Researcher: The target is a Streptomyces acyl carrier protein: MTKGYSTVVDILVDKFRCAEEELTPATTVEDVDLDSLAQVEFAITLENRIGRPFSEDQLTLDTTLGEIAAAVESSLSVGTSYEK

The starting nanobody, numbered sequentially, is: QVQLVESGGGLVQPGGSLRLSCAASGFESLPYTPYLMGWFRQAPGQGLEAVAAIDVITGTPYYADSVKGRFTISRDNSKNTLYLQMNSLRAEDTAVYYCAALAGNSRNLRGRLYYWGQGTLVTVSS

The two are predicted to dock like this:
């Protein structure tokens, strides 16, 4: 489990009470059992945790937890800003 | 210019009630209305927590588990005002409560049209 993926899973389990065994890197945001309010809170929590916003296309309902984890990992490891 | 102004906060004893209001203005200048409006709260030294929201189009309410059965969100479309009725208040409900509106593409969680109020303090203390 990468540091990026651990971060995503910890947020979902600890704050949103998701079952860890139901989360995989292939799980999409839409497939996580979060209602519309929880989805917004998740996005805000992720950005606050890593200290910067995701780019516009990095966080949609079709984005997988693995893809989110890769974006988080990149931010934690290098600390560089990305612009389109 | 979009503005959200919260009111109705104050000091109340456990078991008491408060009604928060959020007056929204300036959304007429936007190409789209918000799709979600809601309340978030932040206790001292803690992160932001979602409380309740309402789908502006369908009217469907959403609640955090910690407030279900105690809080009721509603919206008056004619006055462009969002309400949060808070009953059976507990010490853990103490926080600054923020009104928020989200516009843009609802499938993009990074929608750039997040609008926030300045907050209203609710203190629940015996």

Every binding outcome here is a prediction drawn from a computed structure of the complex, with nothing measured.

What does L36V/L102A/N105H do to the binder?

Modeller: L36 grazes target S36 and V40, L102 rests against target V40, and N105 has no stable partner. Computed binding goes down. No reliable pose emerges, so lost packing from the smaller side chains is only a guess.

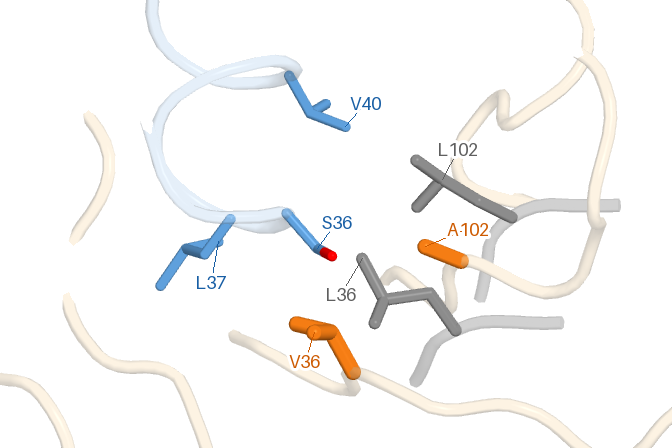
L36V/L102A near target S36, L37 and V40, with old side chains gray, new ones orange and target residues blue. In every panel, a dashed line is a polar contact in that particular model; the text follows the consensus of the predictions, so the two can differ.

Researcher: And N108S/R110G, in CDR3?

Modeller: N108 hydrogen-bonds to target E56's backbone; R110 contacts target F54 and forms a salt bridge with target E47. Predicted binding is stronger, making this the parent sequence. S108 bonds to the backbone of target E56 and L59, while G110 and G111 pair backbone to backbone with target L59 and F54, respectively. Smaller residues probably let the loop lie closer.

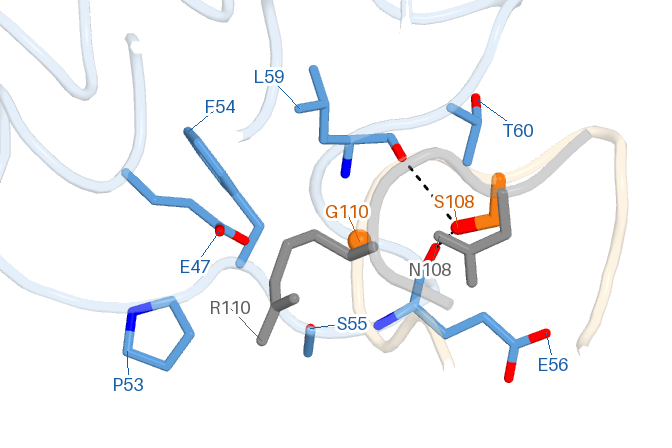
N108S/R110G beside target E47, F54, E56 and L59.

Researcher: What about L36H/N105E/G111S?

Modeller: L36 brushes target S36 and V40, N105 now hydrogen-bonds to target E56, and G111 to target F54. The design underperforms in silico. H36 bonds to target S36, E105 nears the like-charged target E56, and S111 trades target F54 for E47. Losing that backbone pairing and some nearby packing may outweigh the gains.

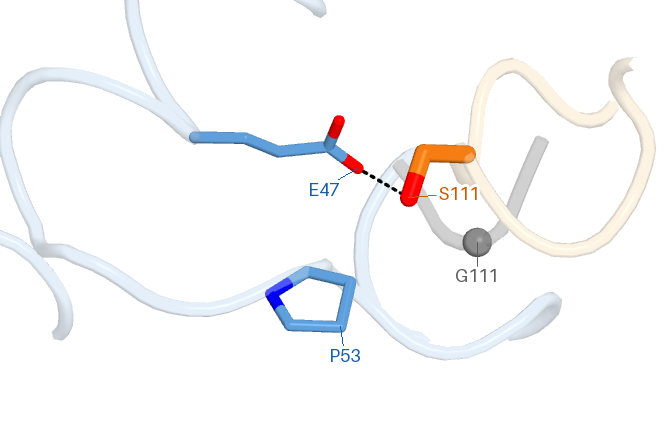
G111S near target E47 and P53, with the old binder overlaid on the new pose.

Researcher: How does N105D/S108L/G110R fare?

Modeller: The outgoing residues hydrogen-bond to target E56 and L59 between them. It is inferior by the score. D105 disengages, L108 offers only packing, and R110 regains target E47, but G111 releases target F54. The salt bridge seems poor compensation for the lost hydrogen bonds.

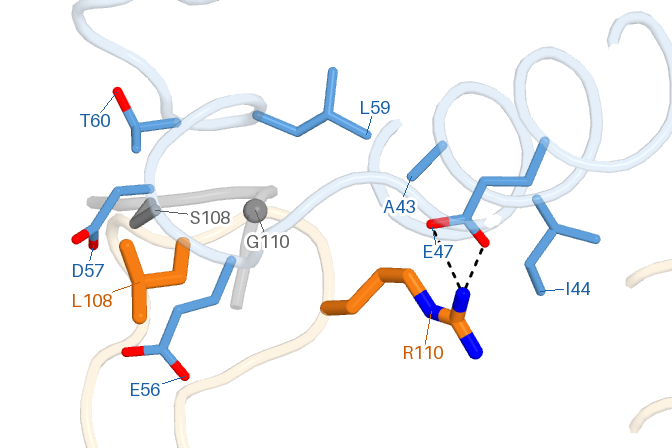
S108L/G110R near target A43, E47, E56 and T60, with the old binder overlaid on the new pose.

Researcher: T58S, in CDR2?

Modeller: T58 makes no lasting contact. Predicted binding is about the same, and the parent sequence stays. Serine finds no partner either, which probably explains it.

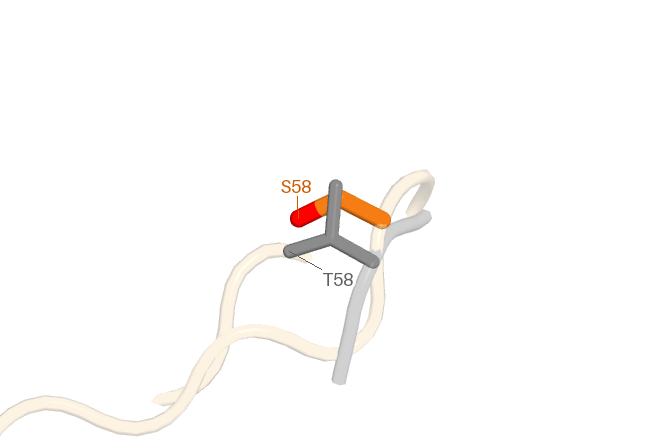
T58S, with no target residue close enough to draw.

Researcher: What happens with Y62E/G111Y/Y114L?

Modeller: Y62 in CDR2 covers target D35, S36 and L37, G111 bonds to target F54, and Y114 skims target V40 and I44. Computed binding goes down. Y111 keeps the backbone bond, but L114 loses touch, and E62, despite new hydrogen bonds, puts negative charge beside target D35. Repulsion and lost aromatic packing may contribute.

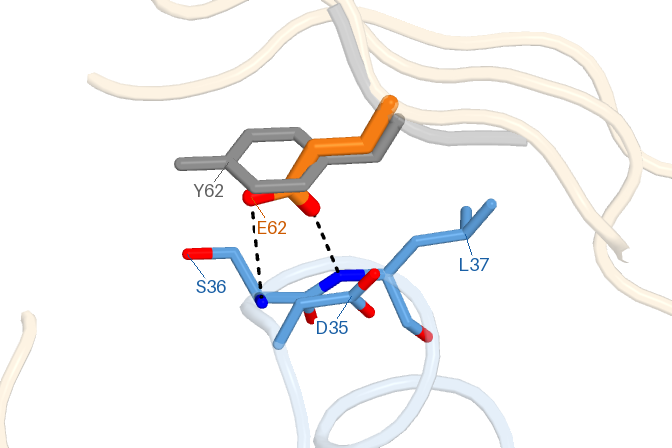
Y62E beside target D35, S36 and L37.

Researcher: And L36I alone?

Modeller: This CDR1 leucine lightly touches target S36 and V40. Predicted binding is weaker. Isoleucine grazes only target S36, and binder L109 leaves target A43. Branching nearer the backbone may subtly disturb the fit.

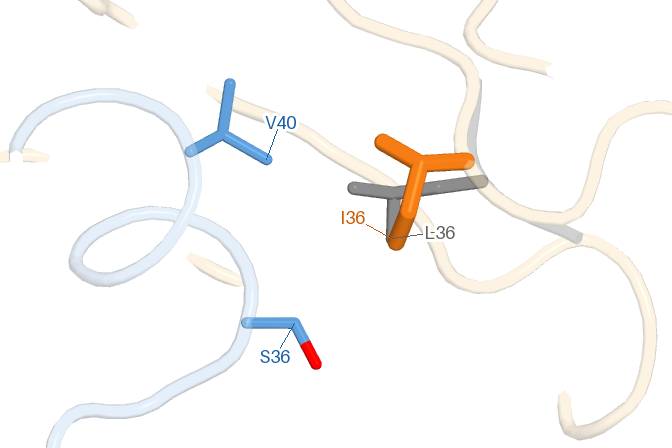
L36I near target S36 and V40.

Researcher: What about R107E/G110R/G111R?

Modeller: R107 forms salt bridges with target E30 and D62 and a backbone bond with target L61; the glycines bond to target L59 and F54. The design is far inferior by the score. Its pose is uncertain, though reversing a charge beside two carboxylates and crowding the loop are plausible causes.

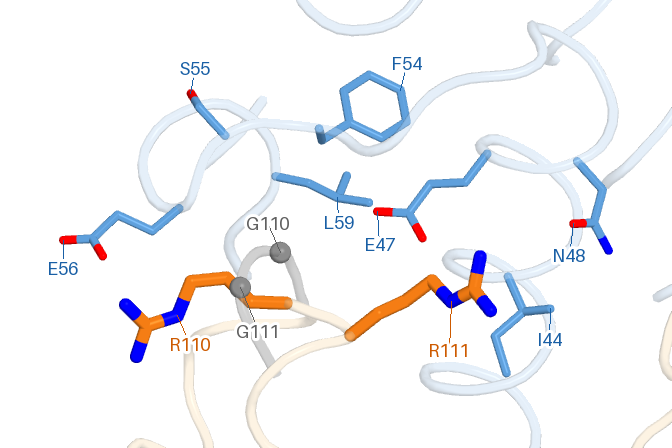
G110R/G111R near target E47, F54, E56 and L59.

Researcher: How about L109Y/G111K?

Modeller: L109 nestles against target Q39, A43 and L59, bonding to the last one's backbone; G111 pairs with target F54. This underperforms in silico. Y109 adds a hydrogen bond to target Q39, but K111 switches to target E47, and S108 loses target L59. The extra bulk may displace the loop.

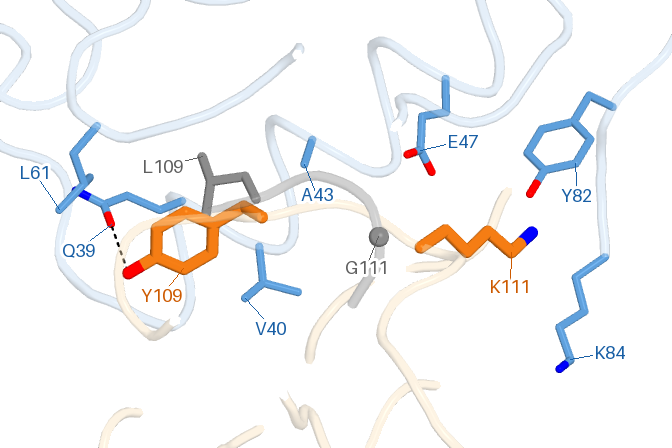
L109Y/G111K among target Q39, V40, A43, E47 and L61.

Researcher: And S108N/G110R/L113F?

Modeller: S108 bonds to target E56 and L59, G110 to the latter, and L113 has no regular partner. Computed binding goes down. R110 and R112 form salt bridges with target E47 and E56, while F113 stays unengaged. The hydrogen bonds from binder positions 108, 110 and 111 disappear, probably the greater cost.

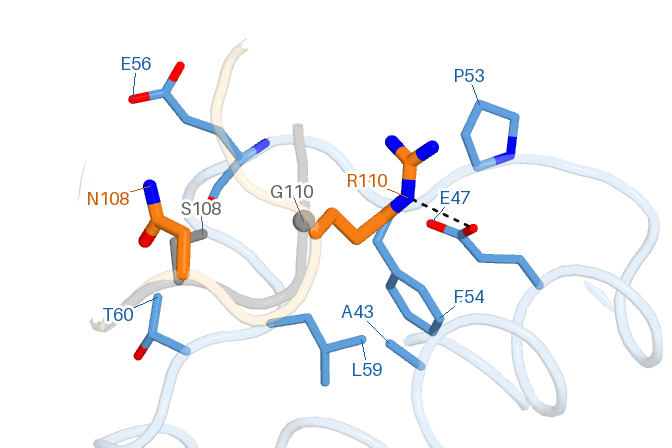
S108N/G110R near target A43, E47, E56 and L59.

Researcher: What does Y35R/N105E/R112L do?

Modeller: Y35 has no persistent contact, N105 bonds to target E56, and R112 brushes target V40. The design outperforms the parent sequence in silico and replaces it. Neither R35 nor L112 holds a contact, and E105 lies against target E56 despite their like charges. The contacts don't explain the gain.

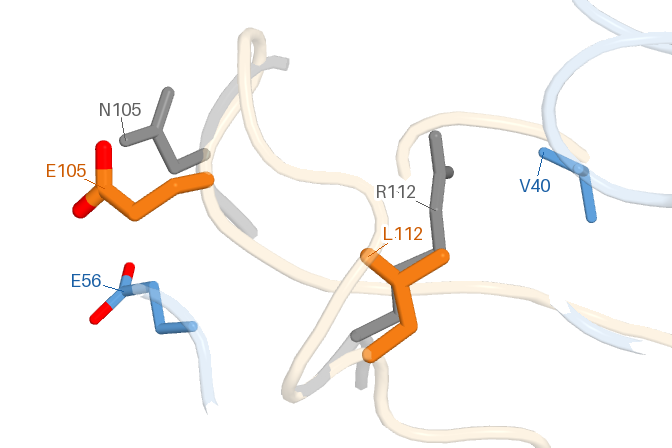
N105E/R112L near target V40 and E56.

Researcher: And L102I?

Modeller: L102, in CDR3, rests on target V40. Predicted binding is much stronger, and this becomes the parent sequence. I102 only grazes that valine, while binder L36 settles against target S36. The surfaces may seat better, but such small shifts hardly explain so large an effect.

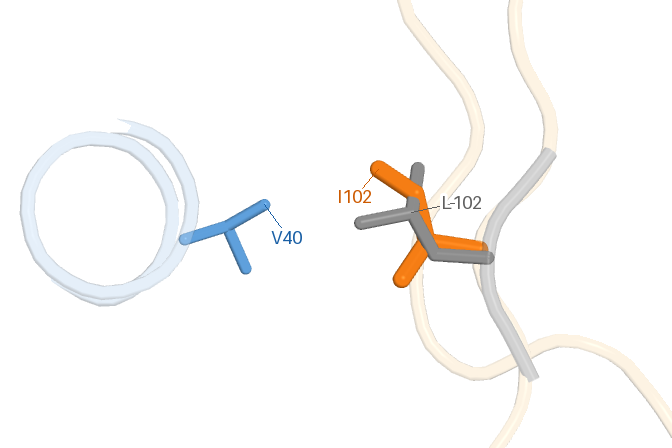
L102I beside target V40.

Researcher: How does S108D/G110S do?

Modeller: S108 bonds to the backbone of target E56 and L59, and G110 to the latter. It is inferior by the score. S110 keeps its backbone bond and adds contacts, but D108 loses both bonds and E105 leaves target E56. Aspartate cannot donate a hydrogen bond as serine's hydroxyl does, which may matter.

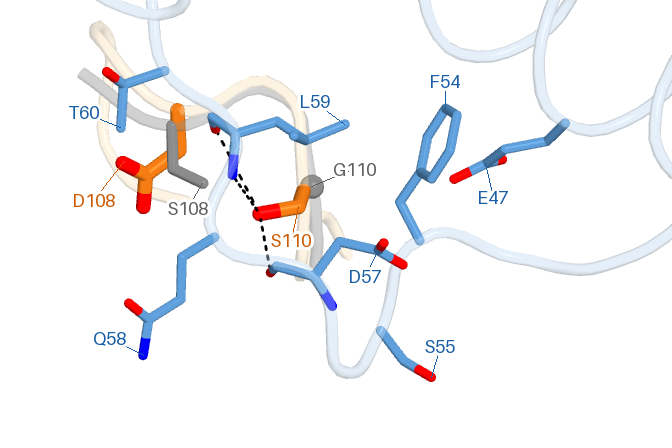
S108D/G110S near target F54, D57, L59 and T60.

Researcher: What about E105K/G111S?

Modeller: E105 lies against target E56, and G111 pairs with target F54. Computed binding goes down. K105 gains a salt bridge to target D57 and S111 keeps the pairing, so local contacts give no clear reason. Framework F40 losing target I44 might contribute.

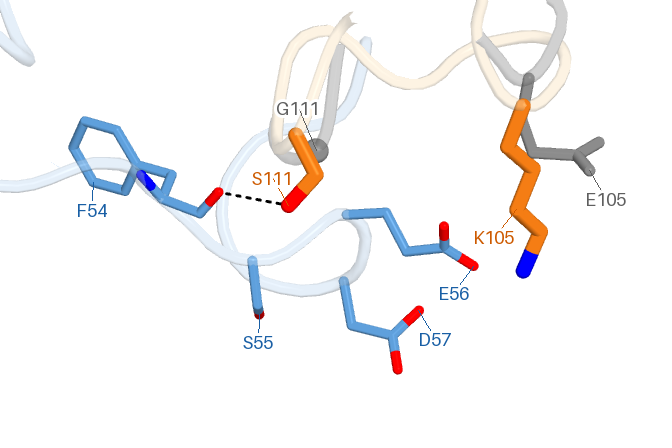
E105K/G111S beside target F54, S55, E56 and D57.

Researcher: And Y62F/S108A?

Modeller: Y62 covers target D35, S36 and L37; S108 bonds to target E56 and L59. The design is roughly level in silico and is not carried forward. F62 preserves the packing, while A108 makes only glancing contact. Neither hydroxyl appears essential, so small size may matter more at binder position 108.

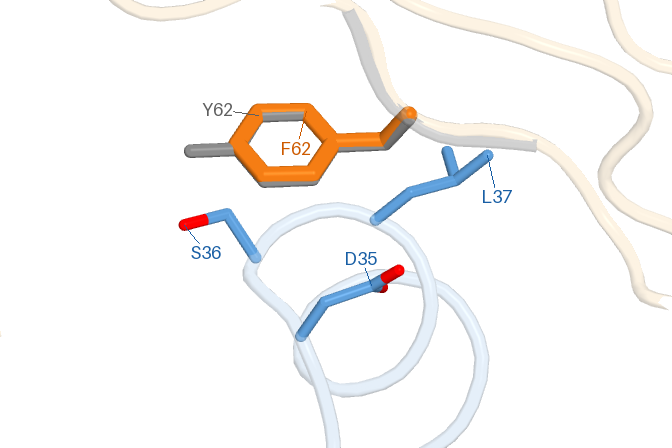
Y62F against target D35, S36 and L37.

Researcher: What happens with E105D/S108L/G110R?

Modeller: E105 touches target E56, S108 bonds to target E56 and L59, and G110 to the latter. Predicted binding is much weaker. L108 leans on target T60, D105 and R110 find no stable partners, G111 loses target F54, and Y114 leaves target I44. Bulky residues probably keep the loop from following the target's backbone.

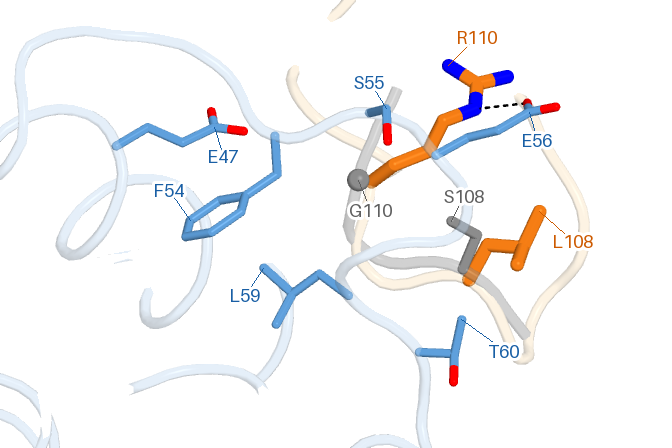
S108L/G110R near target F54, E56, L59 and T60.

Researcher: Which design is best overall?

Modeller: Y35R/L102I/N105E/N108S/R110G/R112L, with far stronger predicted binding than the start: QVQLVESGGGLVQPGGSLRLSCAASGFESLPYTPRLMGWFRQAPGQGLEAVAAIDVITGTPYYADSVKGRFTISRDNSKNTLYLQMNSLRAEDTAVYYCAAIAGESRSLGGLLYYWGQGTLVTVSS

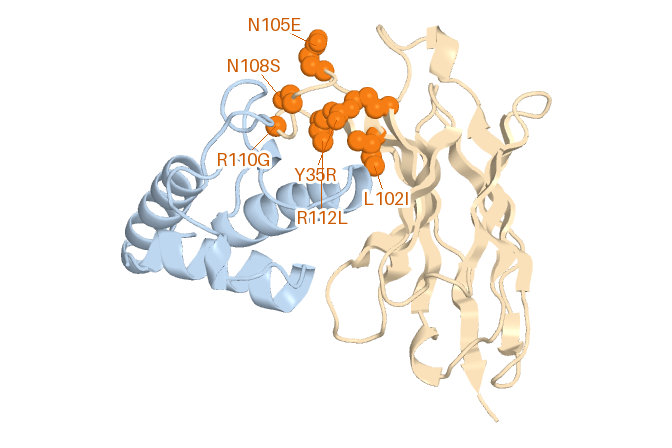
The final complex, with the target pale blue, the binder pale orange and substituted side chains as orange spheres.

Researcher: What does this target want from a binder?

Modeller: The predictions favor a CDR3 that pairs with the backbone of target F54, L59 and L61. On the binder, that means a small residue at 108, leucine at 109 and glycines at 110 and 111, with R107 reaching target E30 and D62. An aromatic ring at binder position 62 covers target D35 to L37, while binder A50, A53, F40 and Y114 meet the hydrophobic target L37 and I44. Single substitutions favor leucine over isoleucine at binder position 36, and the reverse at 102.

Designs with acidic residues at binder positions 62, 107 or 108, or added bulk from 108 to 111, have weaker computed binding, although those substitutions all come in combinations. Avoid trading backbone hydrogen bonds for a salt bridge to target E47.